Designing a minibinder for NEDD8

The target is NEDD8, a ubiquitin-like protein. The site spans a face of its beta sheet, the adjoining loops and a helix near the end of the supplied chain.

Target sequence: MLIKVKTLTGKEIEIDIEPTDKVERIKERVEEKEGIPPQQQRLIYSGKQMNDEKTAADYKIQGGSVLHLVLALRGGEVLHCPTSLLLTL

Starting binder, an 87-residue minibinder: QEEEEDAAEEIKEAIEEAQEIIIEVVEKRDNGGDISESIRKIKSLIKKFRRVLDRFSGTGDDETIKILKQVIETLEEFLEELEEQNQ

This is the structural model for those sequences.
Amino acid sequence: MLIKVKTLTGKEIEIDIEPTDKVERIKERVEEKEGIPPQQQRLIYSGKQMNDEKTAADYKIQGGSVLHLVLALRGGEVLHCPTSLLLTL
Amino acid sequence: QEEEEDAAEEIKEAIEEAQEIIIEVVEKRDNGGDISESIRKIKSLIKKFRRVLDRFSGTGDDETIKILKQVIETLEEFLEELEEQNQ
Repeated sequence: MLIKVKTLTGKEIEIDIEPTDKVERIKERVEEKEGIPPQQQRLIYSGKQMNDEKTAADYKIQGGSVLHLVLALRGGEVLHCPTSLLLTL
Repeated sequence: QEEEEDAAEEIKEAIEEAQEIIIEVVEKRDNGGDISESIRKIKSLIKKFRRVLDRFSGTGDDETIKILKQVIETLEEFLEELEEQNQ
């Protein structure tokens, strides 16, 4: 099924997933398209942060669903976040 | 030209702040915390982006204007989702 991942700046990324796919797999699909490491990704659906260990079916995600992608740039106290990357997303 | 570079930096910093606040809000909700202050922070962010958008409305920088409108729309959409859950 095709879903959309939308960034804060309005960029939409279409990815193909199965209901049995874990959220971590969704983040891997986003990495393939945008180059963002999964540990920097936070996926939010219906106001809830999605847990990597749960599946798309656990969140009742369907074809045409829109997930919100937010970047968590605090992994290991990263001091050199590429702010120019934020504008492209 | 220098003013445009300063404005781009202001927008980048505001976007970074917005992302941090969104993460805080969803983590606080996941822990069963009160998100009323977090909702007020998001509303304040929307106002900040509207003020920045208002500054750009007459400049002809259509790409920046489009980005600002998208950010505001996304924040409002997220706020609406949070308020529905808080009822």

Every structure and outcome here is computed; none comes from a binding measurement. The binder meets the site through its helices 1 and 3. Each candidate carries script-chosen edits to the reference, the best design so far, which is replaced only by a superior candidate. Residues belong to the binder unless assigned to the target.

1. Problem: What follows from D61V, in a loop, and D62R, in helix 3? Solution: Predicted affinity rises, and both edits are kept. Neither position holds a lasting contact with the target before or after, so contacts do not explain the gain.

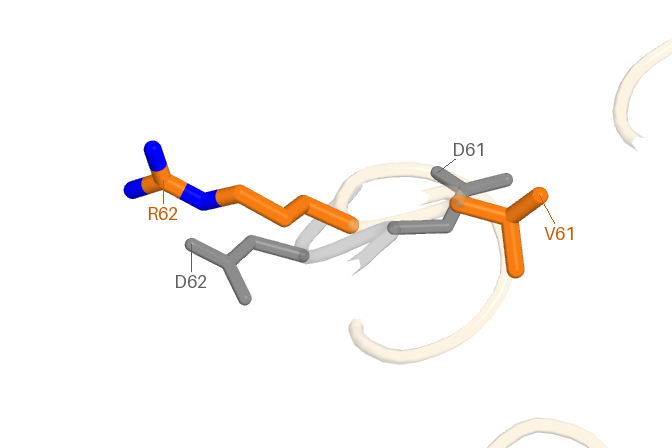
D61V and D62R, with the old binder laid onto the new pose, old side chains gray and new ones orange; target residues, blue elsewhere, are too distant to draw. These views use one predicted model apiece and draw its polar contacts as dashes; the text counts only contacts that most of the models share.

2. Problem: How does the binder respond to V26E and L75E? Solution: Predicted affinity falls sharply. In the reference, Val26 rests against target Ile44 and Gln49, and Leu75 against target Leu8. The candidate cannot be placed reliably, plausibly because burying charged carboxylates against hydrophobic side chains is costly.

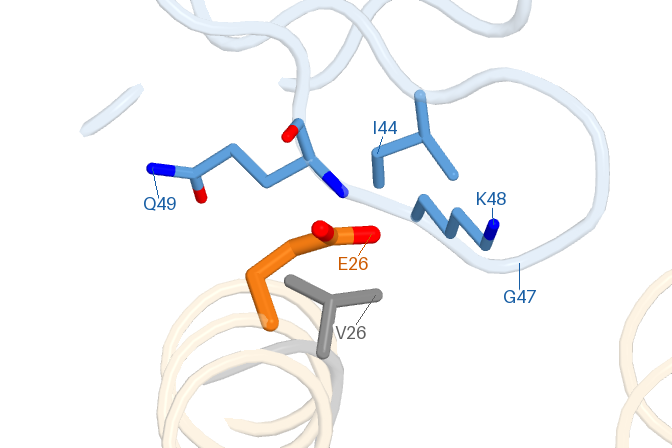
V26E, laid onto the earlier pose, with target Ile44, Gly47, Lys48 and Gln49.

3. Problem: What happens with I15Y, V26S and Q85Y? Solution: The combination is predicted to be severely damaging. Ile15 only grazes target Leu8, Thr9, Leu86 and Leu87, and Gln85 grazes target Ser46. Tyrosines may crowd these spots, while serine would cover target Ile44 less well than valine. Without a trustworthy pose, the cause stays open.

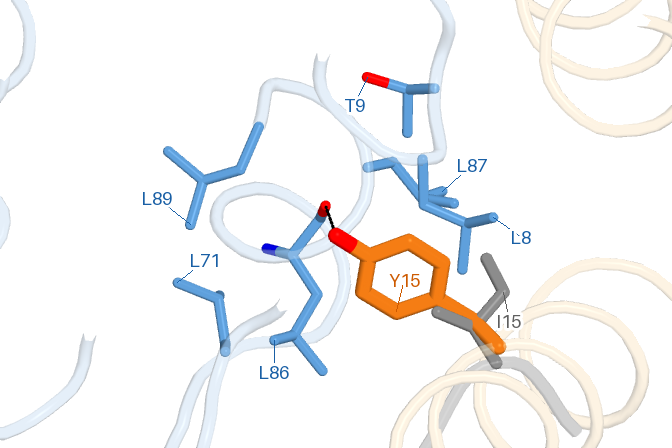
I15Y with target Leu8, Thr9, Leu71, Leu86, Leu87 and Leu89.

4. Problem: How do E27P, E77V and E81R fare? Solution: The candidate is far inferior by the score, and its placement is uncertain. The edits remove the Glu77 salt bridge to target Lys6 and reverse the charge of Glu81, which hydrogen-bonds to target His68. Proline may also distort helix 1 near target Gln49.

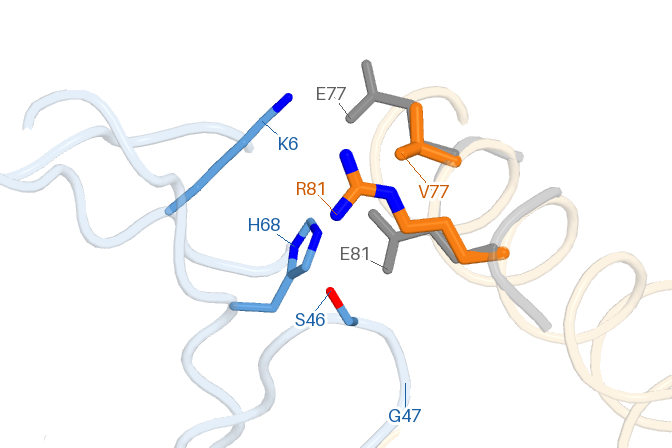
E81R and E77V, laid onto the earlier pose, with target Lys6, Ser46, Gly47 and His68.

5. Problem: What do V26R, I67L and V71A bring? Solution: Predicted affinity falls steeply, and no dependable pose emerges. Arginine puts a long, charged group where Val26 meets target Ile44. Alanine shortens the side chain lying against target Leu8 and Thr9, and leucine reshapes the one against target Thr9 and Leu87. Any of these could spoil the fit.

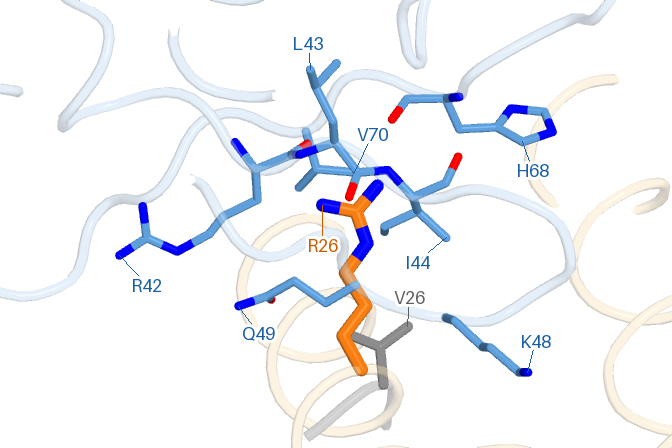
V26R, laid onto the earlier pose, with target Arg42, Leu43, Ile44, Lys48, Gln49, His68 and Val70.

6. Problem: What is the effect of K12M and Q19A in helix 1? Solution: The pair is predicted to be very damaging. Lys12 touches target Leu86, while Gln19 lies against target Val70 and Leu71 and hydrogen-bonds to the latter's backbone. Alanine cannot make that side-chain bond, which may be why the pose becomes unreliable, though methionine could contribute.

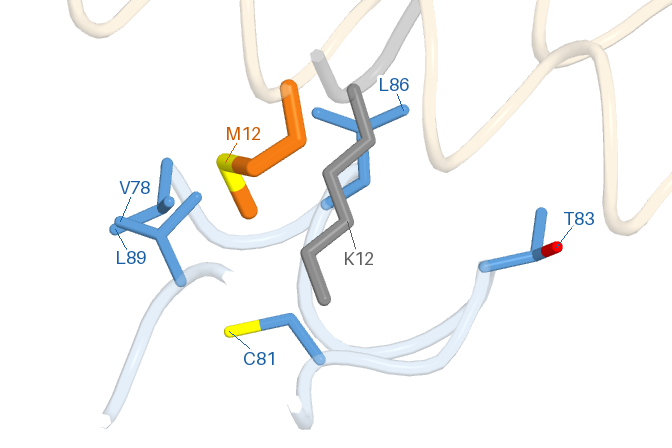
K12M with target Val78, Cys81, Thr83, Leu86 and Leu89.

7. Problem: What comes of I11V and K12I? Solution: Predicted affinity falls. Val11 retains little of isoleucine's contact with target Leu87, and position 12 moves from target Leu86 to Thr83 and Leu87. Helix 1 gains contacts with target Leu8 and Arg42, but Val71 leaves target Leu8 and Thr9, and Thr74 loses its hydrogen bond to the target Leu8 backbone. That exchange appears unfavorable.

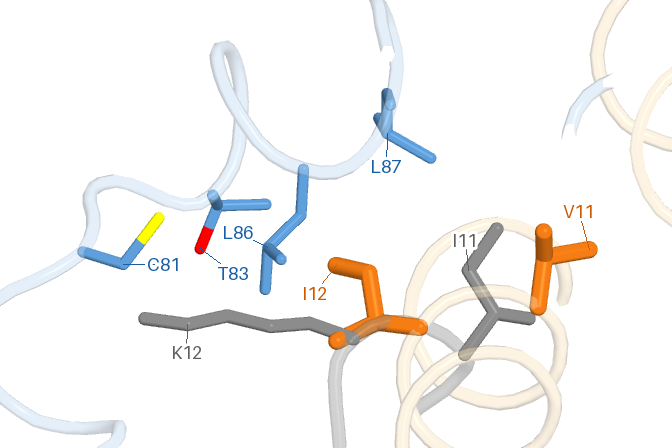
K12I and I11V with target Cys81, Thr83, Leu86 and Leu87.

8. Problem: How do E81D and Q85L, late in helix 3, perform? Solution: The candidate is superior by the score and becomes the reference. The shorter Asp81 trades a hydrogen bond with target His68 for contact with target Ser46. Leu85 settles against target Gly47, whose lack of a side chain leaves room for close approach, and Ile22 gains target Leu8. Better packing may account for the rise.

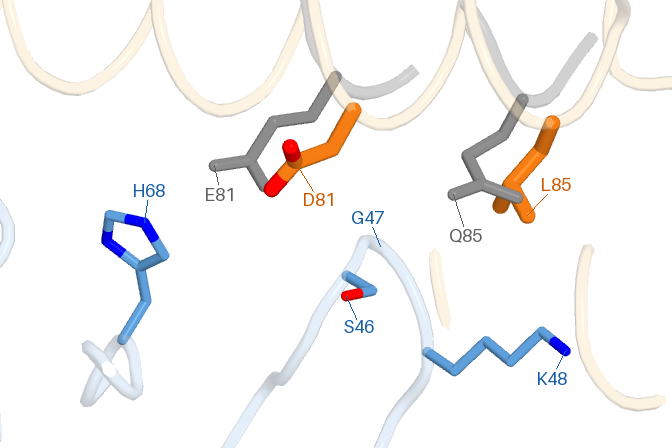
E81D and Q85L with target Ser46, Gly47, Lys48 and His68.

9. Problem: What results from E13A, V26L and Q70N? Solution: This candidate is inferior by the score. Position 13 stays off the interface, and Asn70 adds a hydrogen bond to the target Thr9 backbone. Leu26 keeps valine's partners, target Ile44 and Gln49, but Ile22 loses target Leu8. The larger leucine may nudge helix 1 outward.

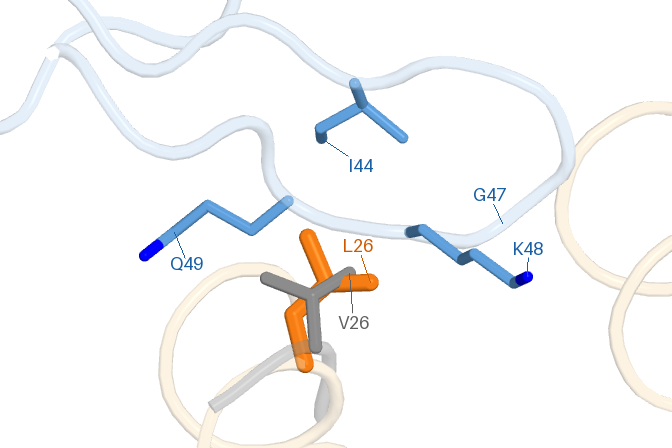
V26L with target Ile44, Gly47, Lys48 and Gln49.

10. Problem: Where do K12S and E20Q lead? Solution: Both together are predicted to be tolerated, leaving the score about level and the reference in place. Lys12 has no stable partner in this reference, whereas Ser12 touches target Thr83. Gln20 brushes target Leu73, and Ile15 gains target Leu86. These additions apparently count for little.

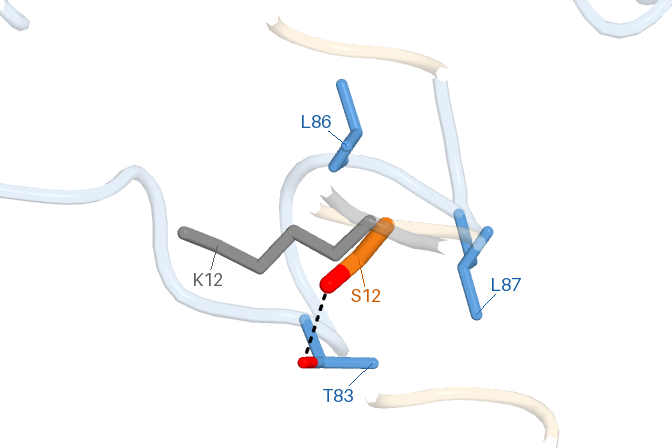
K12S with target Thr83, Leu86 and Leu87.

11. Problem: What do D30Q and V71L do? Solution: Predicted affinity falls a long way, and the binder cannot be positioned with confidence. Asp30 only skims target Lys48 and Gln49, while Val71 fits against target Leu8 and Thr9. Leucine may be too bulky there, although the edits are not tested separately.

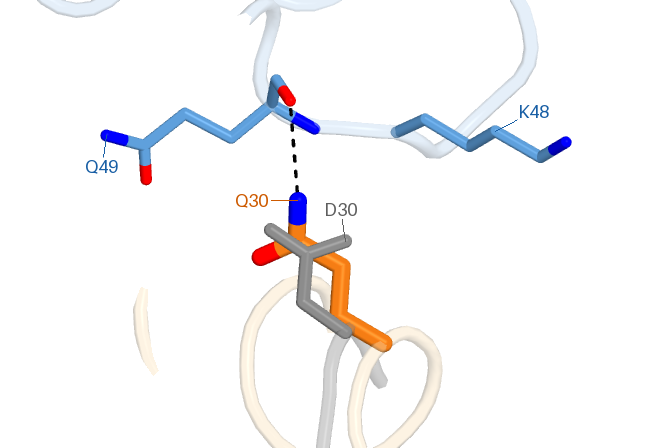
D30Q with target Lys48 and Gln49.

12. Problem: How does the score respond to K12A and L68T? Solution: The pair is predicted to be advantageous and is carried forward. Unlike the lysine it replaces, Ala12 nestles against target Thr83, Leu86 and Leu87; a small, nonpolar group may let the helices approach closely. Asp30 gains a hydrogen bond to target Gln49, while Gln70 loosens from target Thr9 and Gly10. Position 68 remains outside the interface but could help indirectly.

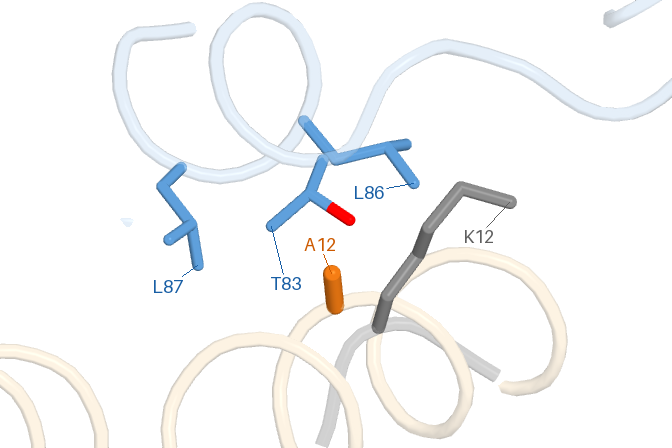
K12A with target Thr83, Leu86 and Leu87.

13. Problem: What follows from E27D, R29Q and Q70N? Solution: Predicted affinity rises, and all the edits join the reference. Where Glu27 grazed target Gln49, Asp27 hydrogen-bonds to it and forms a salt bridge with target Arg42. Asn70 bonds to the target Thr9 backbone, Gln29 brushes target Gly47 and Lys48, and Phe78 gains target Gly47. Shorter polar side chains seem well placed here, but Q70N also appears in the inferior candidate 9, so its own value is uncertain.

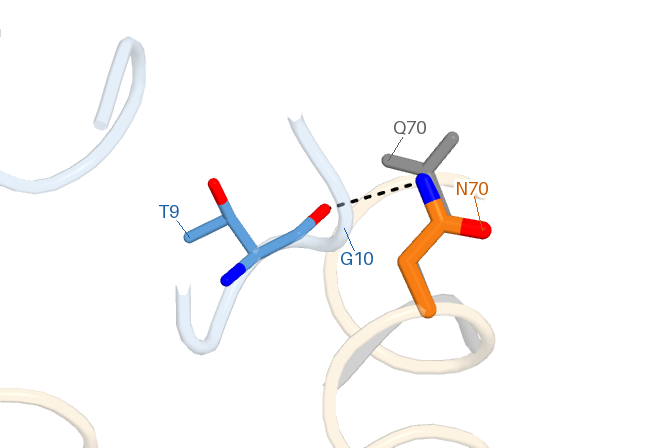
Q70N with target Thr9 and Gly10.

14. Problem: How do N31A and L82V turn out? Solution: The candidate is far inferior by the score. Position 31 stays clear of the target, and Val82 contacts target Gly47 more than leucine did. However, Ala12 loses target Leu87, and both Ile22's packing and Thr74's hydrogen bond at target Leu8 disappear. Valine's weaker preference for helices might shift the binder.

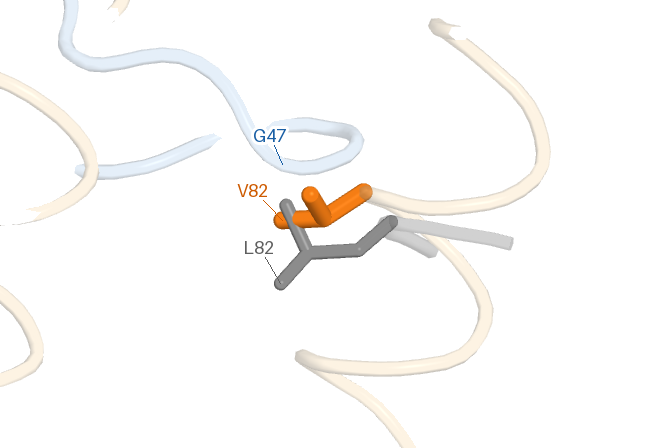
L82V with target Gly47.

15. Problem: What happens with E16M and T74N? Solution: Predicted affinity is essentially unchanged, so the reference stays. Met16 keeps target Leu86 and adds target Leu73. Asn74 preserves threonine's contacts with target Leu8 and adds hydrogen bonds to target Lys6 and the Thr7 backbone. Meanwhile, Val71 loses target Thr9 and Glu77 its bond to target His68, perhaps cancelling the gains.

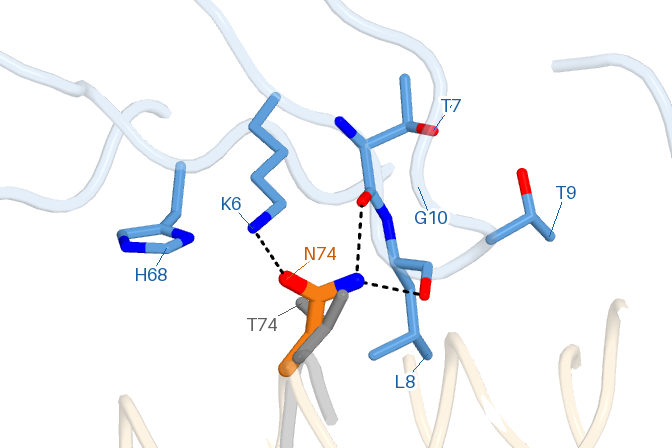
T74N with target Lys6, Thr7, Leu8, Thr9, Gly10 and His68.

16. Problem: What is the effect of D30A and V71P? Solution: They are predicted to be highly damaging. Ala30 cannot hydrogen-bond to target Gln49, and Asp27 loses that bond too. Pro71 keeps target Leu8, but it and Ile67 lose target Thr9, and Thr74's bond to the target Leu8 backbone breaks. Proline probably disturbs helix 3, outweighing new contacts with target Gly10 and Val78.

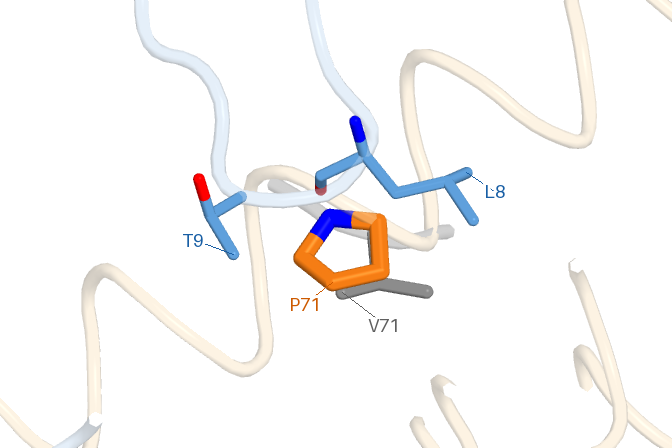
V71P with target Leu8 and Thr9.

Candidate 13 is the best design overall, far superior to the start by the score and with a confidently modelled interface. It carries K12A, E27D, R29Q, D61V, D62R, L68T, Q70N, E81D and Q85L.

Final sequence: QEEEEDAAEEIAEAIEEAQEIIIEVVDKQDNGGDISESIRKIKSLIKKFRRVLDRFSGTGVRETIKITKNVIETLEEFLEDLEELNQ

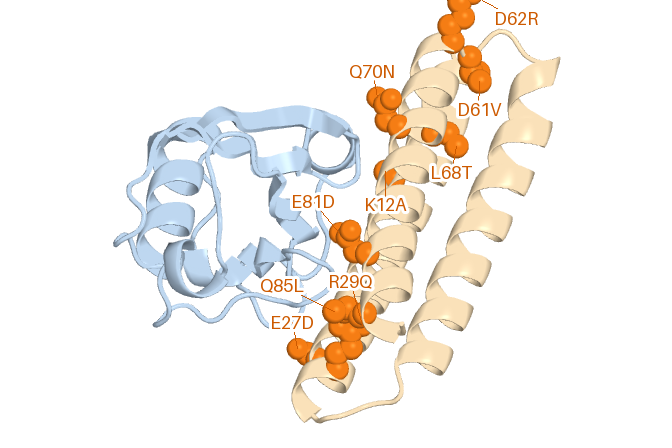
The final complex, with the target pale blue, the binder pale orange and side chains that differ from the start as orange spheres.

The predictions favor a hydrophobic center: Ile22, Val71 and Leu75 around target Leu8, Ile23 against target Val70, and Val26 and Phe78 over target Ile44. At the edges, they favor a small Ala12 against the target's terminal helix and Leu85 beside target Gly47.

Polar partners surround that center in the model. Gln19, Asn70 and Thr74 bond to the target backbone at Leu71, Thr9 and Leu8, respectively. Acidic Asp27 and Glu77 pair with target Arg42 and Lys6, and Asp30 bonds to target Gln49.

Since edits always come in groups, single preferences remain inferences. The predictions favor keeping valine at 26 and 71, and avoiding charge in the hydrophobic center, proline within the binding helices and changes that loosen the hold on target Leu8.